Interviewer: What is the target, and where does the binder sit?

Designer: It is a leucine-rich repeat protein from Leptospira. An 84-residue minibinder lies across its strands and neighbouring loops, mainly using helix 3. The structures and binding changes here are all computed predictions, not measurements.

Interviewer: The target sequence is: MNFSATHIRFQKTTVFFLLIPFGFFPVQSQDYSYRTFKDLTEALQSAIEYSVEDVRILDLSQQNLTVLPKEIGRLKDLQYLNLSYNRLTLLPKEIGQLLNLQELGLQGNSFSPEERERIRKLLPNCEIDFE

The starting binder is: SEVERKMAKLKAEFEEQERIAEELQAQGQILPDLALEAIEEVRKVLAEFKKTTDPDERNMLYQKGKQNLLNLKNNLELVQKRMQ

Each variant is compared with its parent, the best design so far. What does Q63L do in helix 3?

Designer: It is predicted to be deleterious. Binder Gln63 hydrogen-bonds to target Tyr80 and Gln107, whereas leucine offers only a backbone bond to Tyr80. This spot probably favors a polar side chain.

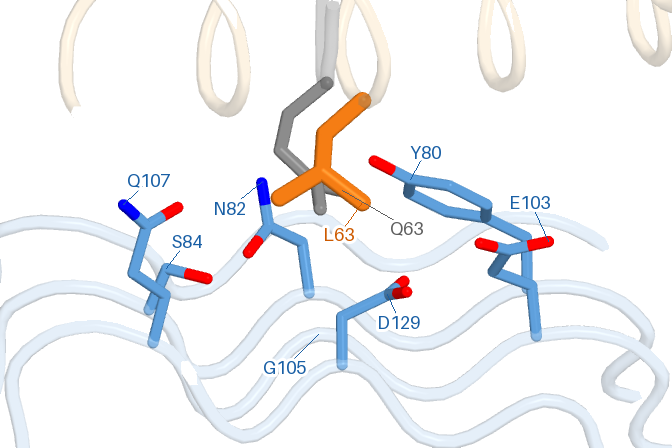
Q63L near target Tyr80 and Gln107, with the old side chain gray, the new one orange and target residues blue. Only one of the repeated predictions is pictured each time, with dashes for its possible hydrogen bonds; the text follows the consensus of the predictions, so the two can differ.

Interviewer: And N59I, a turn earlier?

Designer: That is predicted to be strongly beneficial, and it becomes the parent. Isoleucine keeps the contact with target Gln107 and adds Tyr85, whose ring likely suits a nonpolar neighbour. Binder Lys6 also gains salt bridges to target Glu103 and Glu127.

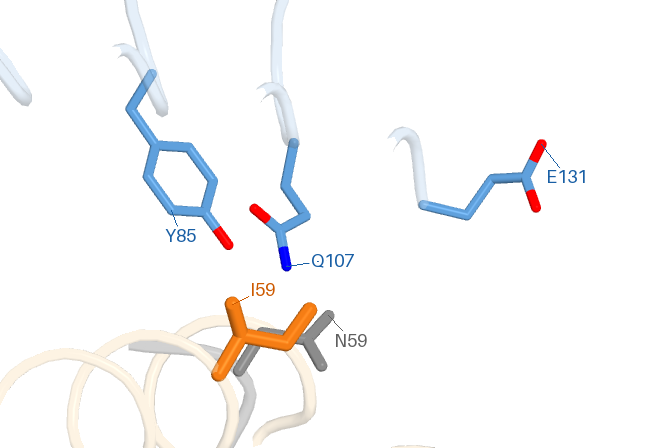
N59I beside target Tyr85 and Gln107.

Interviewer: What about L34H in helix 2?

Designer: The prediction is neutral, so the parent stays. Leucine touches target Ser33, and histidine reaches Arg35 as well, without evident benefit.

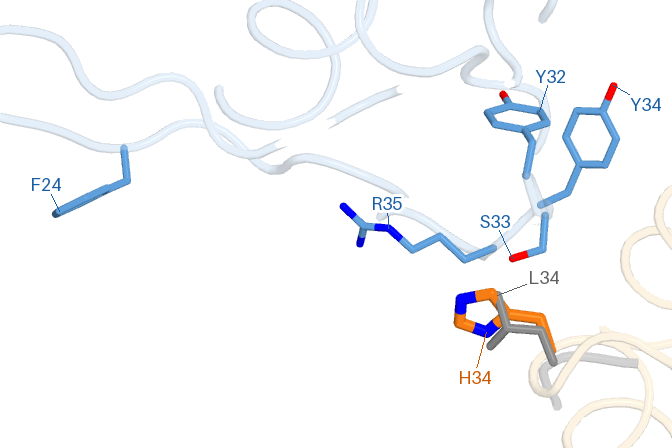
L34H with target Ser33, Tyr34 and Arg35.

Interviewer: Back in helix 3, how does N74Q fare?

Designer: It is predicted to be strongly deleterious. Binder Asn74 rests against target Tyr34 and Arg56 and hydrogen-bonds to Arg56 and Gln79. Glutamine loses Arg56, as does binder Glu77, suggesting that the longer amide fits poorly.

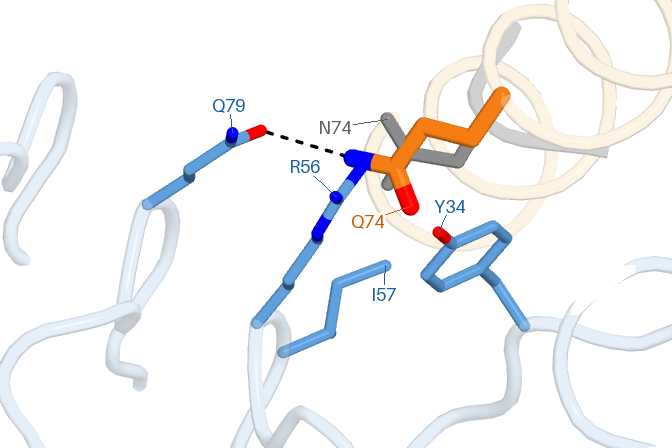
N74Q among target Tyr34, Arg56 and Gln79.

Interviewer: What happens with Q67L/L78D?

Designer: The pair is predicted to be strongly deleterious. Binder Leu67 gives up a hydrogen bond to target Asp59. Binder Asp78 trades contacts with target Asp31 and Tyr34 for Tyr32, bringing a negative charge near an acidic residue. Either edit could be responsible.

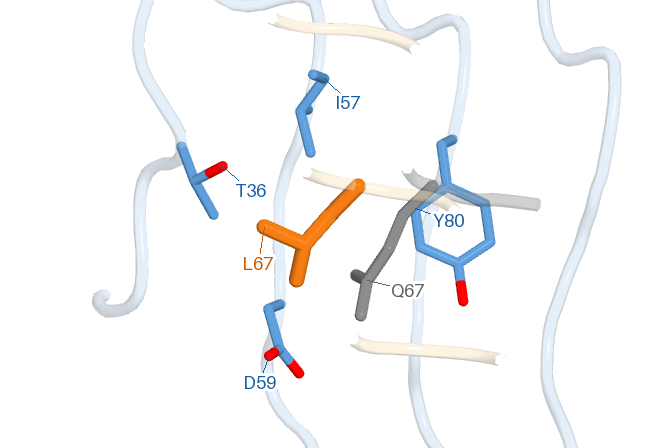
Q67L near target Thr36, Asp59 and Tyr80.

Interviewer: And Y62I/K66R?

Designer: Strongly deleterious, in the prediction. Binder Tyr62 hydrogen-bonds to target Glu103, while isoleucine finds no stable contact. Binder Arg66 keeps the salt bridge to Glu103 but leaves target Tyr80, and binder Lys6 loses its bridges to Glu103 and Glu127. The network around this acidic patch seems to loosen.

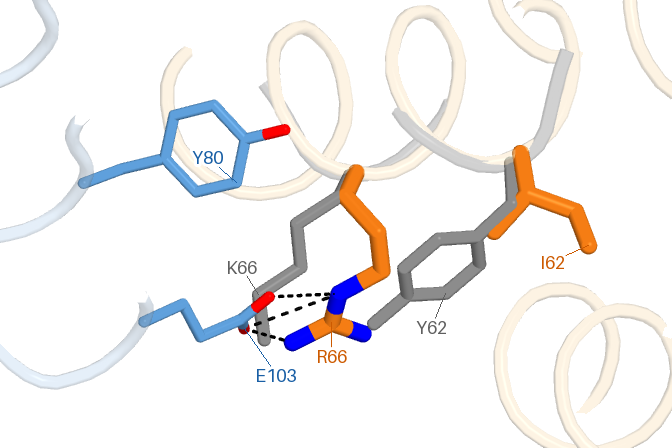
Y62I and K66R beside target Tyr80 and Glu103.

Interviewer: What does Q67Y/N71Y/R82W do?

Designer: It is predicted to be strongly deleterious, and the binder cannot be placed reliably. In the parent, Gln67 and Asn71 hydrogen-bond to target Asp59 and Thr36 respectively, while binder Arg82 has no steady partner. Bulky rings may crowd the interface, but that is conjecture.

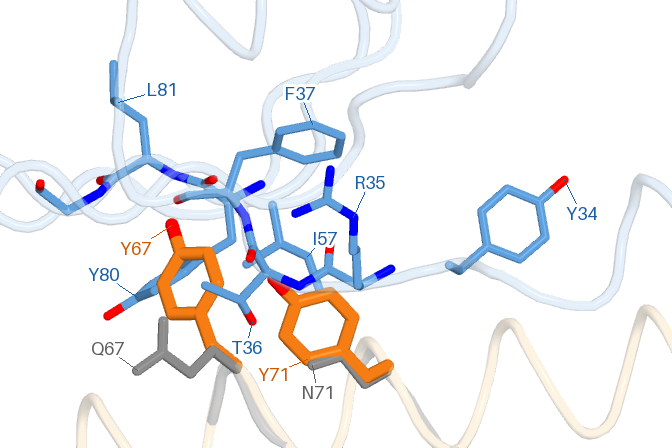
Q67Y and N71Y laid onto the parent's pose, near target Thr36, Ile57 and Tyr80.

Interviewer: How about Q63N/K66N?

Designer: This too is predicted to be strongly deleterious, with no trustworthy binding arrangement. The parent's Gln63 hydrogen-bonds to target Asn82, Ser84 and Gln107, and its Lys66 pairs with target Glu103. Removing that positive charge is a plausible cause, though it isn't isolated here.

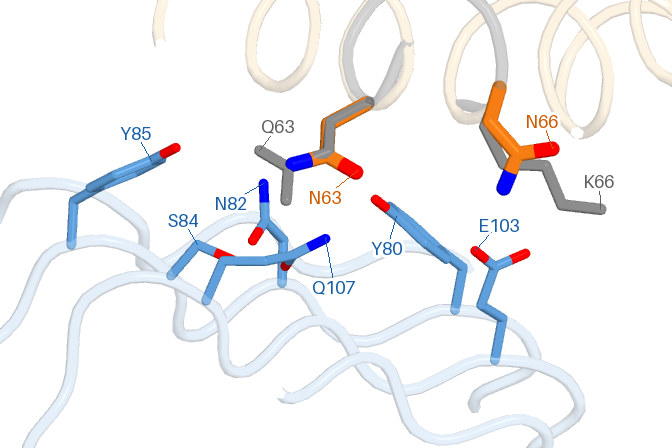
Q63N and K66N laid onto the parent's pose, near target Tyr80, Glu103 and Gln107.

Interviewer: And D56E/L70M/E77L, spread along helix 3?

Designer: Together they are predicted to be strongly deleterious. Binder Glu56 still touches target Tyr85 but loses the hydrogen bond, and binder Leu77 cannot form a salt bridge with target Arg56. Binder Met70 adds target Gln79 to Ile57 and Tyr80, which apparently does not compensate.

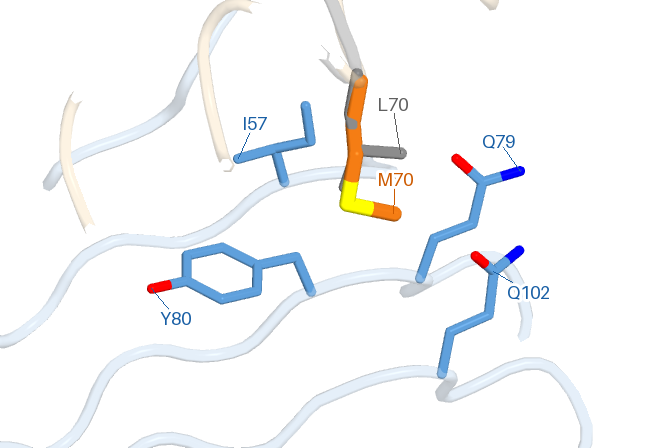
L70M among target Ile57, Gln79 and Tyr80.

Interviewer: What comes of Q67K/N75R?

Designer: A strongly deleterious result is predicted. Binder Lys67 and Arg75 form salt bridges with target Asp59 and Asp31 respectively. However, Lys67 sits near the positive target Lys38, and Arg75 loses asparagine's bond to the backbone of target Tyr34. Those costs may outweigh the new pairings.

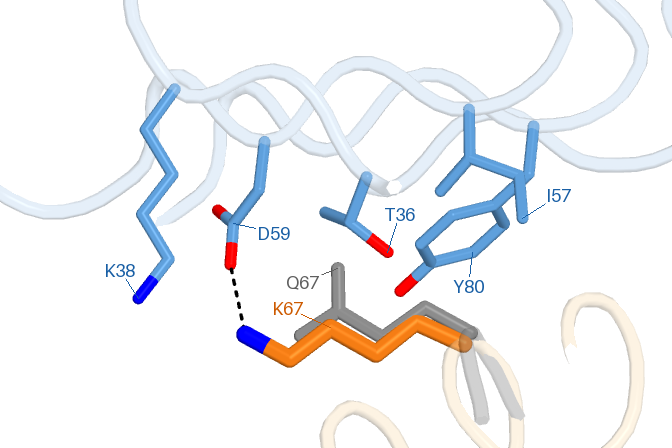
Q67K near target Lys38, Asp59 and Tyr80.

Interviewer: What about N71V?

Designer: It is predicted to be neutral and is not kept. Valine stays against target Arg35 and exchanges a hydrogen bond to Thr36 for nonpolar contact with Ile57, seemingly an even trade.

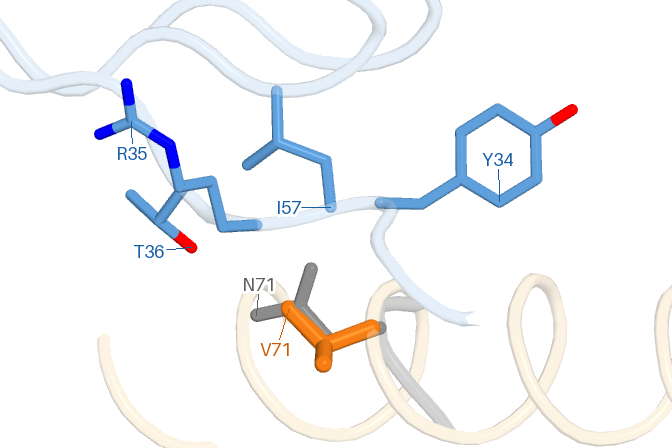
N71V with target Arg35, Thr36 and Ile57.

Interviewer: And L78M?

Designer: Also predicted to be neutral, so leucine stays. Methionine loses target Asp31 but still lies against Tyr34, which may be the contact that matters more.

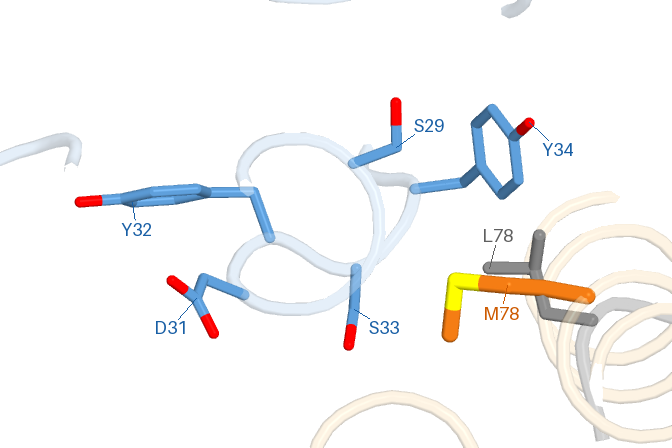
L78M beside target Asp31 and Tyr34.

Interviewer: How does L34H/Q63N/N71V fare?

Designer: The combination is predicted to be beneficial and becomes the parent. Binder His34 spreads across target Ser33, Tyr34 and Arg35, and binder Val71 meets target Ile57. Binder Asn63 keeps hydrogen bonds to target Ser84 and Gln107 and swaps the one to Asn82 for Tyr80. Since L34H and N71V are each neutral alone, the gain could come from Q63N or from the edits cooperating.

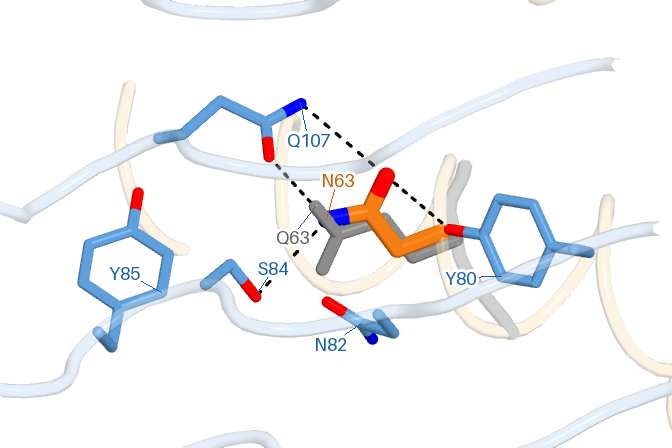
Q63N among target Tyr80, Asn82, Ser84 and Gln107.

Interviewer: What does E2R/Q67S do?

Designer: It is predicted to be beneficial, and both edits carry forward. In binder helix 1, Arg2 forms a salt bridge with target Asp129, where glutamate has no steady partner. Binder Ser67 drops glutamine's bonds to target Asp59 and Asn82, bonds to Thr36 instead, and stays against Tyr80. Their contributions cannot be separated.

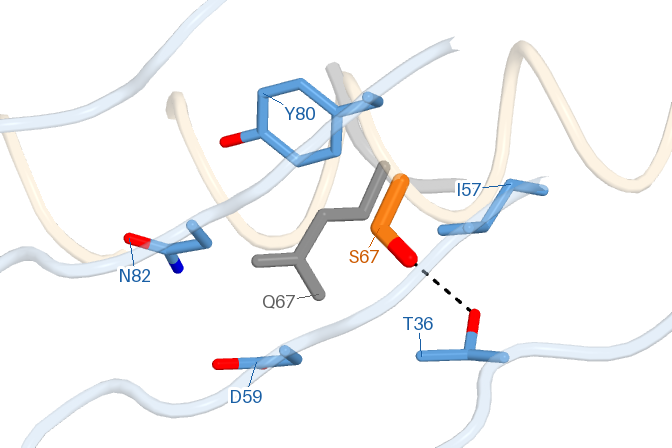
Q67S near target Thr36, Asp59 and Tyr80.

Interviewer: And R2H/I59V?

Designer: That is predicted to be neutral, leaving the parent unchanged. Binder His2 loses the salt bridge and only grazes target Asp129 and Glu131, while binder Val59 retains target Tyr85 and Gln107. The bridge may therefore be dispensable.

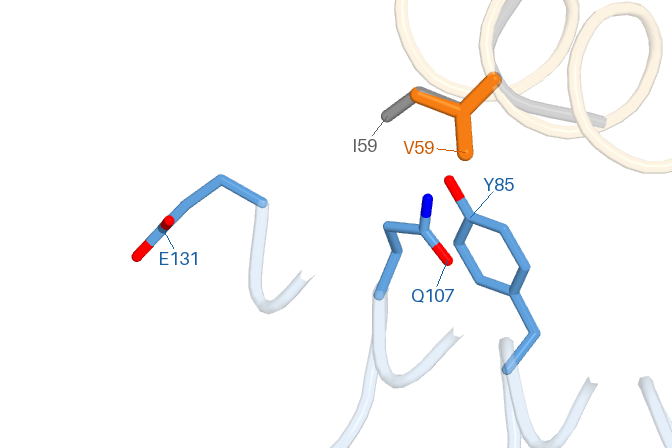
I59V beside target Tyr85 and Gln107.

Interviewer: What about K66W/N74D?

Designer: The prediction is strongly deleterious, with the binder's placement uncertain. Tryptophan removes the charge that pairs with target Glu103, and aspartate replaces an amide bonded to target Arg56 and Gln79 with a group that cannot donate hydrogen bonds. Either could matter.

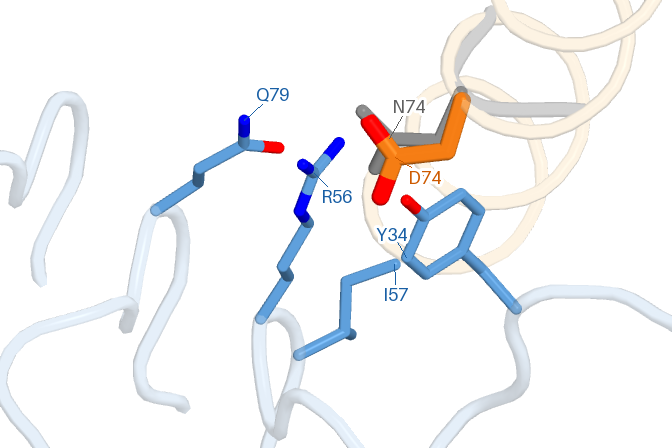
N74D laid onto the parent's pose, near target Arg56 and Gln79.

Interviewer: How does I59L/N75F do?

Designer: It is predicted to be strongly deleterious, again without a dependable pose. Phenylalanine's side chain cannot reproduce binder Asn75's bond to the backbone of target Tyr34, and leucine may fit target Tyr85 differently from isoleucine. The cause remains unresolved.

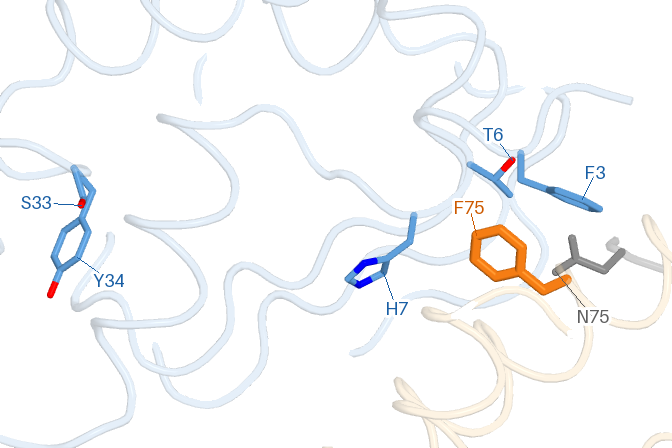
N75F near target Ser33 and Tyr34.

Interviewer: And S67L?

Designer: It is predicted to be deleterious, so serine stays. Leucine touches target Thr36, Asp59 and Tyr80 but loses the hydrogen bond to Thr36. These polar neighbours probably suit a hydroxyl better.

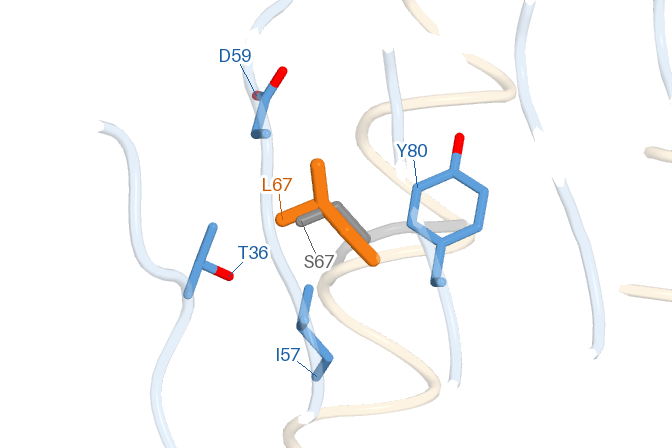
S67L among target Thr36, Asp59 and Tyr80.

Interviewer: Which design comes out best overall?

Designer: The one carrying E2R/L34H/N59I/Q63N/Q67S/N71V. Its interface is confidently modelled, and the edits together are predicted to be strongly beneficial relative to the start.

Its sequence is: SRVERKMAKLKAEFEEQERIAEELQAQGQILPDHALEAIEEVRKVLAEFKKTTDPDERIMLYNKGKSNLLVLKNNLELVQKRMQ

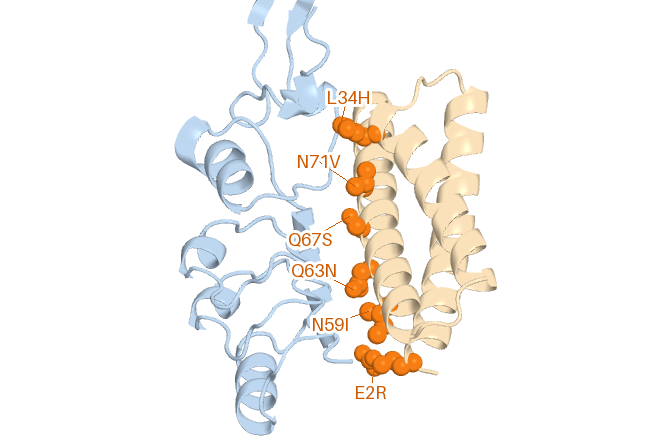
The whole final complex, with the target pale blue, the binder pale orange and side chains that differ from the start as orange spheres.

Interviewer: So what does this target want from a binder?

Designer: The predictions favor a helix 3 that mixes nonpolar contacts with compact hydrogen-bonding groups. The clearest gain is isoleucine at binder position 59, against target Tyr85, where valine also seems tolerated. Binder Leu70 and Val71 cover target Ile57, and binder position 78 accepts leucine or methionine against target Tyr34.

Among polar residues, they favor binder Asn63 by target Tyr80, Ser84 and Gln107, binder Ser67 by target Thr36, and binder Asn74 by target Arg56 and Gln79. Binder Asn75 and His34 hold the loop around target Tyr34, and binder Asp56 bonds to target Tyr85. The target's acidic patch of Glu103, Glu127 and Asp129 appears to want positive charges and hydrogen-bond donors, supplied by binder Lys6, Lys66 and Tyr62.

The predictions argue against leucine at binder positions 63 or 67 and glutamine at 74. With less certainty, because those edits come in groups, they also disfavor replacing binder Lys66, or placing lysine at 67, aspartate at 78, or aromatic rings at 67, 71 and 75.